Biochemist: The target is the bacterial large ribosomal subunit protein bL21: MYAVVETGGKQYKVAKSEIILVERLKAKEGAEVKLSKVLLAKEGNTTHIGNPYLKGSHVVCDVLGSARGDKVIAYKYKKRKSEKKKIGHRQDFTKLKVKEIEIAE

The starting minibinder is: PSLARLTRVLQETVRRHPASPEQKAYLVDFVMEVADAGDFSRRALRRRAARILRALARRLGLRIARRAAQ

Folding the sequences together gives this model.
Amino acid sequence: MYAVVETGGKQYKVAKSEIILVERLKAKEGAEVKLSKVLLAKEGNTTHIGNPYLKGSHVVCDVLGSARGDKVIAYKYKKRKSEKKKIGHRQDFTKLKVKEIEIAE
Amino acid sequence: PSLARLTRVLQETVRRHPASPEQKAYLVDFVMEVADAGDFSRRALRRRAARILRALARRLGLRIARRAAQ
């Protein structure tokens, strides 16, 4: 079972007990957050597709703390004209542990 | 294209072309596989994913005999 949630303008595939790195949230370590913008979910053999969100659905996460994104490259050198700005190896993210995925639609 | 854009295209496609539970599962799996493609060799697929998704949905609908649209 997994869901796709939106937070911070970005989308993430999440599953129960999974740890994900999301755009920084204001929540402090140890807090619980609910991600209510659920775009789609797969529960057993049932597929839920929101329009655009599955109303009444949410993903409950524990905030584990902050983390740096080791593999996140925001703007690679794909532009022909490159203003080359690179690339930070460091972006601040919030580490969340997915506790529950509750789907209503 | 980002996961968000792929998801929105999927949502619009399923809204405009009613799909069976099996077709929905197949299309979601396709979207997730394309969104997970991070290597460079699959870049063309990612750039055209919305068009490919719509074409795939139509092929699935053709096999189901276009139950609702026409």

Structural biologist: Every structure and binding effect here is a computed prediction, not a laboratory measurement.

Biochemist: Would K24->R + A25->R strengthen the binder's predicted grip?

Structural biologist: No, the predicted grip weakens. In the binder's second helix, K24 lies against target I49, and A25 grazes target K42 and T47. The variant has no reliable placement, so its contacts are unknown. Arginine may crowd that spot or repel K42. The starting design remains the current lead.

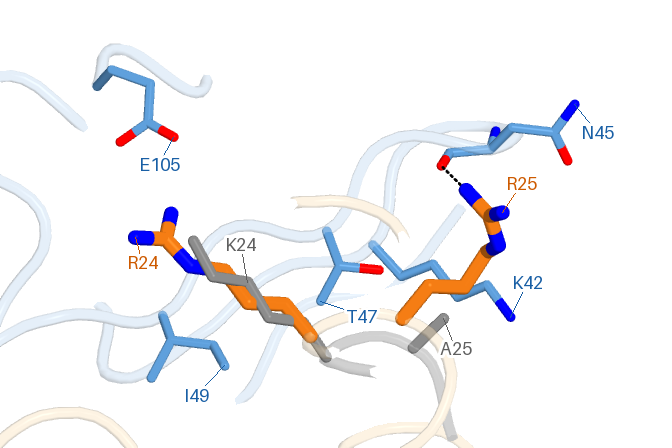
K24->R + A25->R near target K42, T47 and I49, with old side chains gray, new ones orange and target residues blue. Throughout, dashed lines are the polar contacts of just the one model drawn; only those that persist from model to model count as bonds in the text.

Biochemist: Is A4->E + A55->P expected to enhance or reduce affinity?

Structural biologist: It is expected to enhance it, and becomes the current lead. In the binder's first helix, A4 touches target Q11 and hydrogen-bonds to it through the backbone. E4 also bonds there and reaches target K10, whose charge could suit glutamate. Binder T7 gains a hydrogen bond to target Q11, and binder A25 a backbone bond to target K42. Position 55 makes no lasting contact, but either mutation could be responsible.

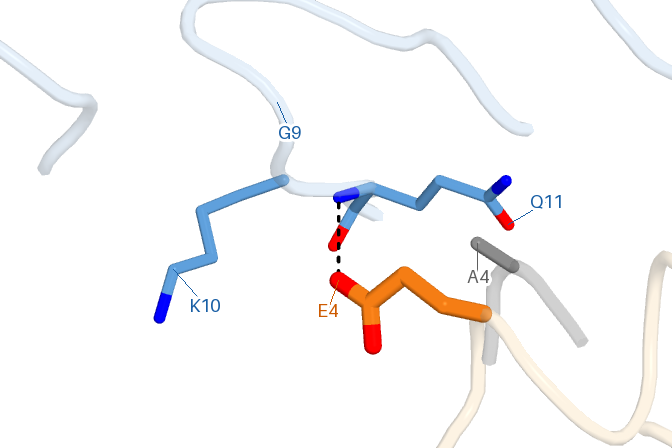
A4->E beside target G9, K10 and Q11.

Biochemist: Does L3->F + E4->Q leave the target bound more firmly in the model?

Structural biologist: No, far less firmly, so both are dropped. Binder L3 rests against target Q11 and Y12, next to E4. The pair adds bulk and removes a charge, but the predicted arrangement is too uncertain to show which matters.

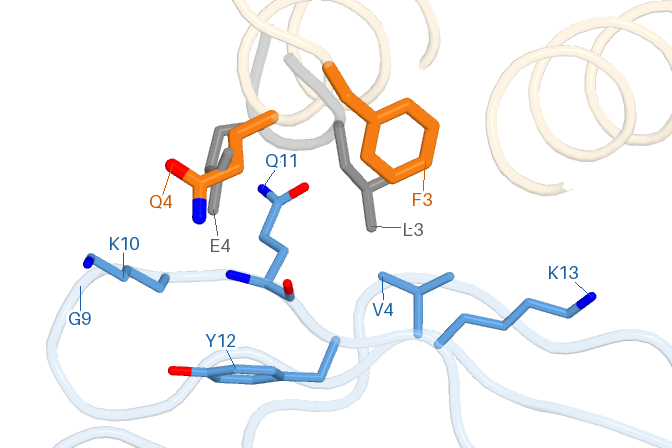
L3->F + E4->Q near target V4, K10, Q11 and Y12.

Biochemist: Is L3->H + E4->H likely to gain or lose affinity?

Structural biologist: It is likely to lose a great deal, and the current lead stays. No dependable complex emerges. Histidine's polar ring may substitute poorly for both leucine's greasy surface by target Y12 and glutamate's charge by target K10.

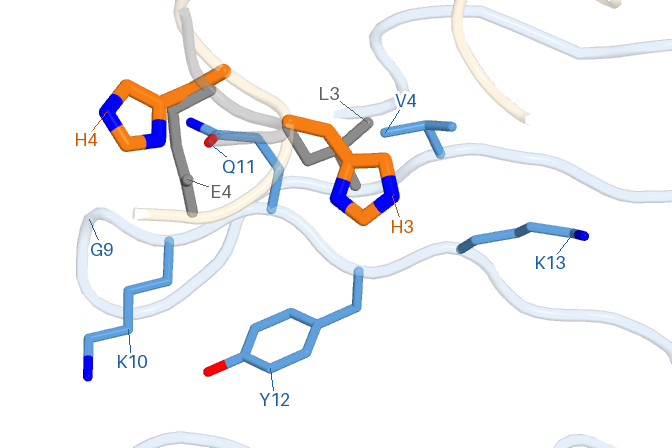
L3->H + E4->H near target K10, Q11 and Y12.

Biochemist: Does T7->S + R15->A leave predicted binding intact?

Structural biologist: No, predicted binding is severely impaired, so neither is kept. Binder T7 hydrogen-bonds to target Q11 and nestles against target L39, while binder R15 only brushes target N51. Serine keeps the hydroxyl but lacks the methyl, which may matter beside L39. With both changed and no trustworthy docking, that remains a guess.

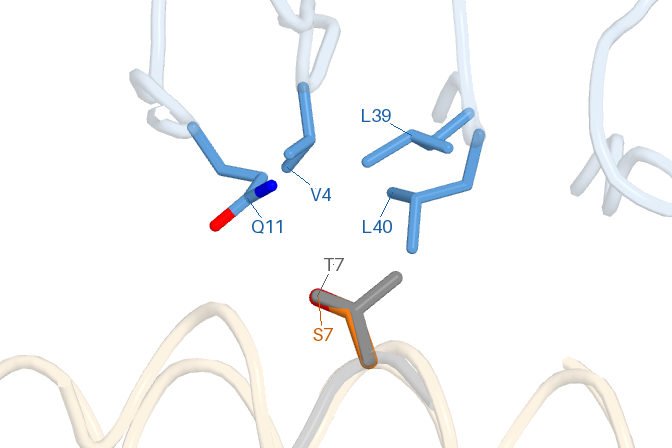
T7->S among target V4, Q11, L39 and L40.

Biochemist: How does L3->Q + E4->Y affect predicted recognition of the target?

Structural biologist: Predicted recognition suffers, and the current lead stands. Binder Q3 loses leucine's hold, while Y4 lies along target Q11, Y12 and K13 without glutamate's backbone bond. Binder T7 reaches target L40, and binder R8 meets target L39 and forms a salt bridge with target E6. These apparently cannot offset the losses, which include the hydrogen bonds from binder T7 and A25.

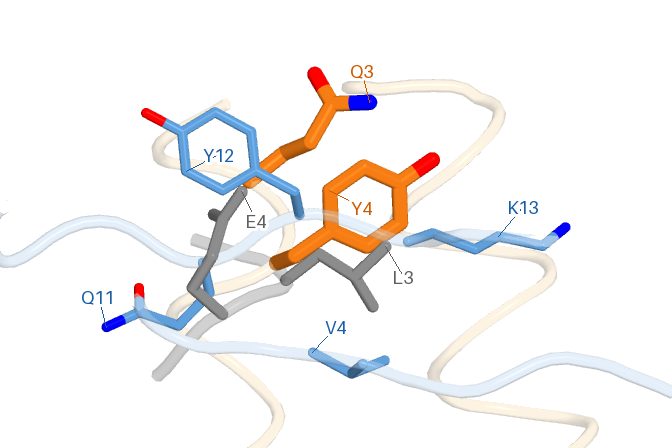
L3->Q + E4->Y near target Q11, Y12 and K13, with the old binder laid onto the new pose.

Biochemist: Would L3->F alone strengthen the modelled grip?

Structural biologist: No, the modelled grip weakens, so leucine stays. The ring touches target V4 and Q11 instead of Q11 and Y12, and binder A25 loses its backbone bond to target K42. The larger side chain may shift how the binder sits.

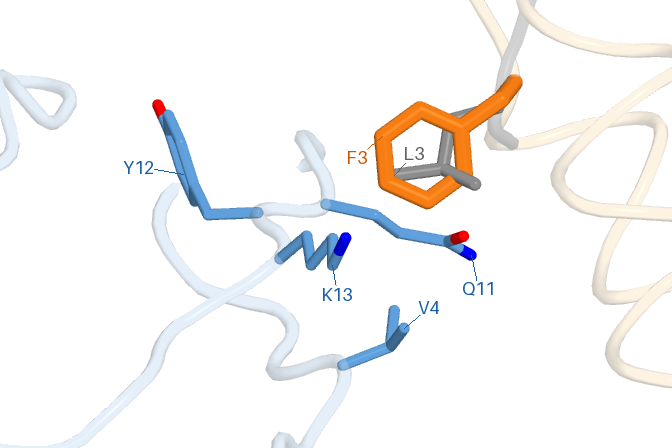
L3->F beside target V4, Q11 and Y12.

Biochemist: Is D29->W + M32->Y expected to raise or lower affinity?

Structural biologist: It is expected to lower it sharply, and is discarded. In the second helix, binder D29 forms a salt bridge with target K42, and M32 fits against target Y2, V4 and K13. Tryptophan cannot supply that charge, and the rings may be too bulky, though the variant's position is unresolved.

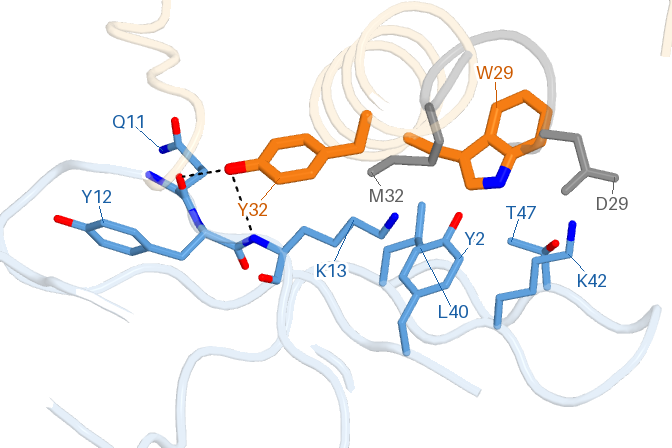
D29->W + M32->Y near target Y2, K13 and K42.

Biochemist: Is the target predicted to be held more firmly with M32->L?

Structural biologist: No, less firmly, so methionine stays. Leucine keeps target Y2 and K13 but misses V4, perhaps because its branched chain reaches less far. Binder T7 and V31 pick up target L40, and binder D36 meets target K13, but binder L3 leaves target Y12 and A25 loses its backbone bond.

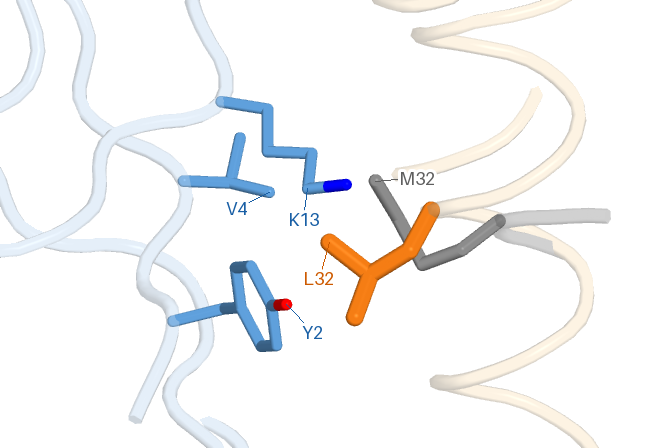
M32->L against target Y2, V4 and K13.

Biochemist: Is E4->Y alone likely to gain or lose affinity?

Structural biologist: It is likely to lose some, and is not kept. Tyrosine still touches target Q11 but gives up the backbone bond and target K10. Binder L10 reaches target I49, yet the hydrogen bonds from binder T7 and A25 disappear, as in the earlier tyrosine variant. The ring may unsettle the binder's seating.

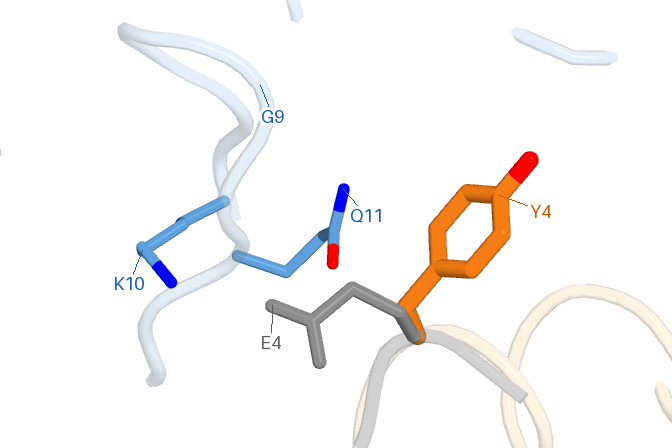
E4->Y beside target G9, K10 and Q11.

Biochemist: Does L45->V + L53->P leave computed binding intact?

Structural biologist: Yes, computed binding improves greatly, making this the current lead. Neither position, in the binder's third helix and the following loop, has steady target contact before or after. Elsewhere, binder T7 and L10 gain target L40 and binder V14 gains target I49, while binder L3 loses target Y12. An altered fold might seat the first helix better on those hydrophobic residues, but neither mutation can be singled out.

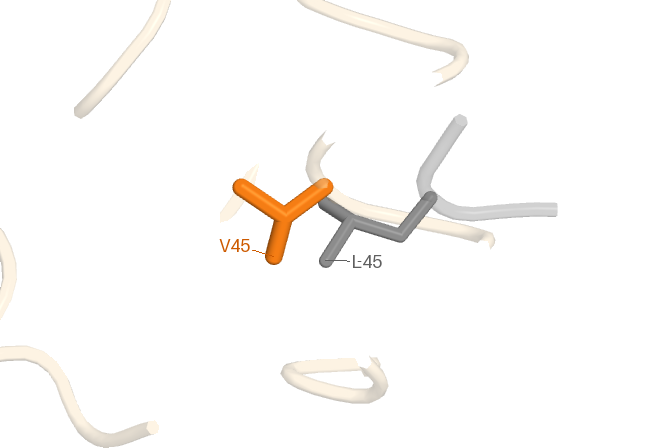
L45->V, with the old binder laid onto the new pose and no target residue close enough to draw.

Biochemist: What does A25->T + V28->A do to predicted recognition?

Structural biologist: Predicted recognition looks essentially the same, so the current lead stays. Binder T25 adds a hydrogen bond to target T47, while A28 gives up valine's snug fit against target T47 and I49. Binder L3 regains target Y12 and binder L10 meets target I49, but binder T7 and L10 leave target L40. The gains and losses may cancel.

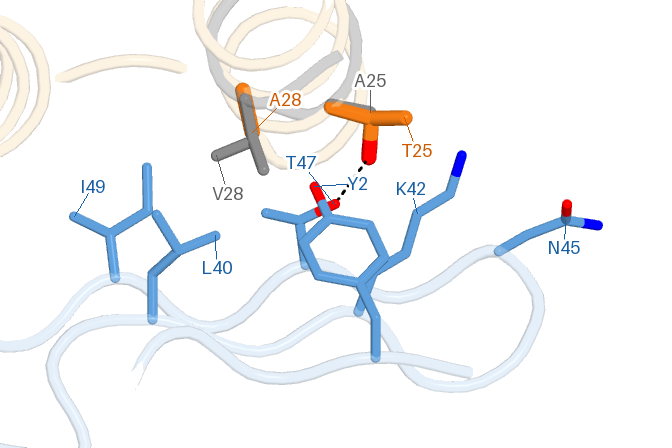
A25->T + V28->A near target L40, T47 and I49.

Biochemist: Would E4->A strengthen the predicted grip?

Structural biologist: No, predicted binding stays roughly where it is, and E4 remains. Alanine touches target Q11 but loses the backbone bond and target K10, and binder T7 loses some contact with target Q11. Glutamate therefore seems dispensable here, which cautions against crediting it for the earlier round's gain.

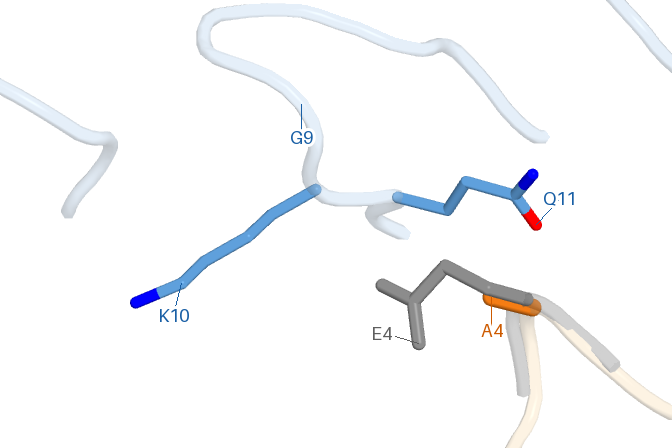
E4->A beside target G9, K10 and Q11.

Biochemist: Is A50->E expected to enhance or reduce affinity?

Structural biologist: It is expected to enhance it, and joins the current lead. Neither residue at this third-helix position of the binder holds the target, so contacts don't explain the gain. Glutamate might stabilize the helix by pairing with its nearby arginines.

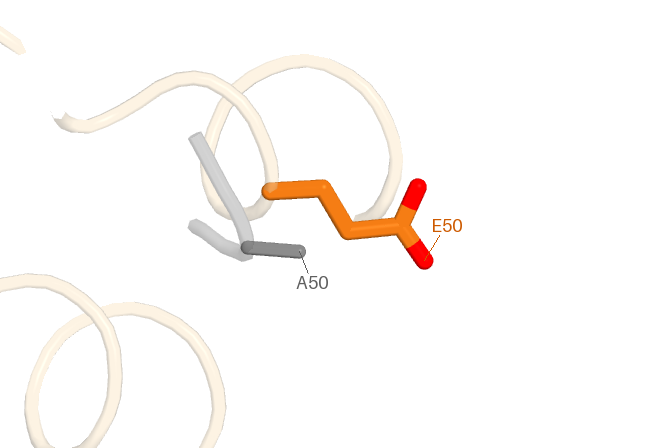
A50->E, with no target residue close enough to draw.

Biochemist: Does R54->N leave the target more firmly bound in the model?

Structural biologist: No, about as firmly, and arginine stays. This binder loop position makes no sustained target contact either way, consistent with its charge mattering little.

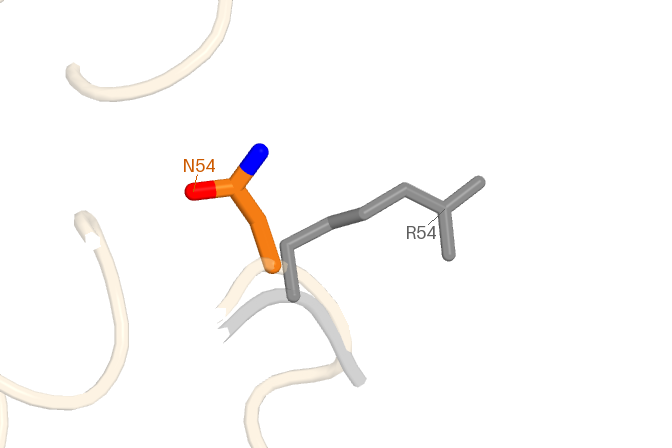
R54->N, with no target residue close enough to draw.

Biochemist: On the current lead, is L3->F likely to gain or lose affinity?

Structural biologist: Likely neither, and leucine stays. The ring again trades target Y12 for V4. Binder E4 loses target K10, binder T7 loses target L39, and binder D29 loses a hydrogen bond to target Y2. The contacts don't explain why the earlier penalty vanishes, but it seems to depend on the surrounding design.

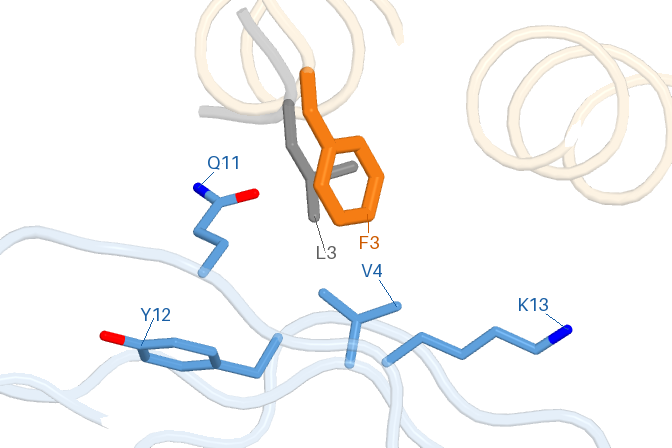
L3->F on the current lead, beside target V4, Q11 and Y12.

Biochemist: Does E4->P + A25->R leave predicted binding intact?

Structural biologist: No, predicted binding is badly impaired, and both are dropped. Binder P4 touches target Q11 without the backbone bond, and proline has no amide hydrogen to donate. Binder R25 lies against target N45, whereas alanine skims target K42 and T47. Both rounds with R25 fare poorly, but neither tests it alone.

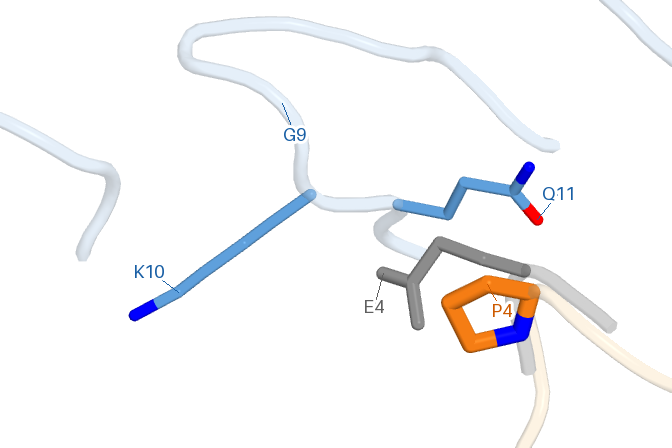
E4->P beside target G9, K10 and Q11.

Biochemist: How does L3->E + D29->L affect modelled recognition?

Structural biologist: Modelled recognition suffers greatly, so the current lead stands. Binder D29 hydrogen-bonds to target Y2 and pairs with target K42, and leucine's side chain can do neither. Binder E3 puts a charge where leucine meets target Q11 and Y12. Either could hurt, and the model finds no convincing placement.

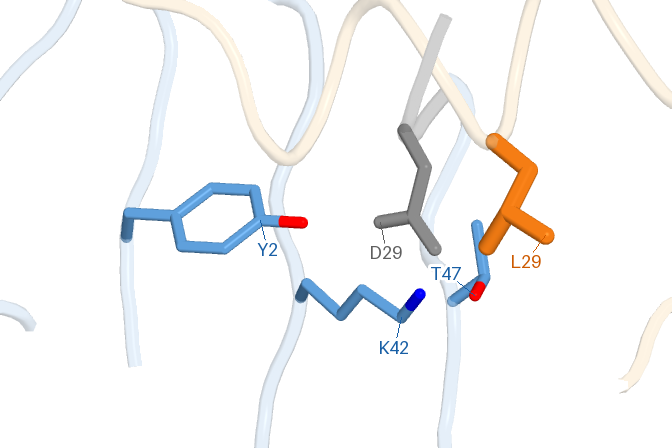
D29->L near target Y2, K42 and T47, with the variant laid onto the earlier design's pose.

Biochemist: Which design comes out best overall?

Structural biologist: The one carrying A4->E + L45->V + A50->E + L53->P + A55->P, with a confidently modelled interface and far better predicted binding than the start: PSLERLTRVLQETVRRHPASPEQKAYLVDFVMEVADAGDFSRRAVRRRAERIPRPLARRLGLRIARRAAQ

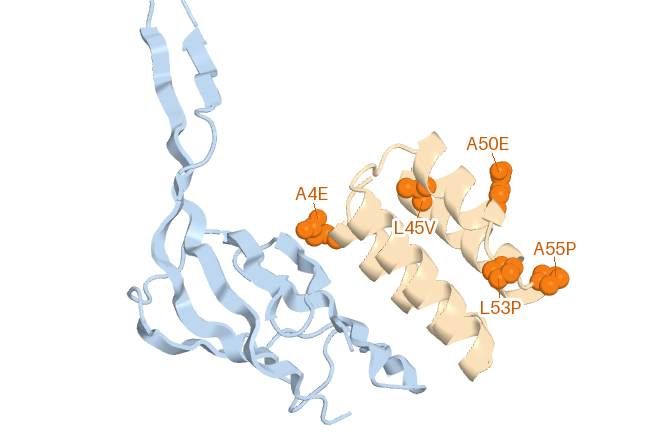
The whole final complex, with the target pale blue, the binder pale orange and side chains that differ from the start as orange spheres.

Biochemist: What does this target want from a binder?

Structural biologist: The predictions favor two helices lying against its strands and an adjoining loop. On the binder's first helix, they favor leucine at 3 against target Q11 and Y12, and glutamate or alanine at 4. Binder T7 offers a hydroxyl to target Q11 and packing to target L39 and L40, while hydrophobic binder L10 and V14 cover target L40 and I49. Binder Q11, never varied, hydrogen-bonds to the backbone of target L39, G50 and P52.

On the second helix, binder K24 and V28 cover target I49, acidic binder D29 and D36 pair with target K42 and K13, and flexible binder M32 spans target Y2, A3, V4 and K13.

The predictions disfavor tyrosine at binder position 4 and leucine at 32, and phenylalanine at 3 brings no gain. On evidence from paired mutations only, they also discourage polar residues at 3, proline at 4, serine at 7, arginine at 25 and losing the acid at 29. Positions away from the interface deserve attention too, since the largest predicted gain comes from mutations there.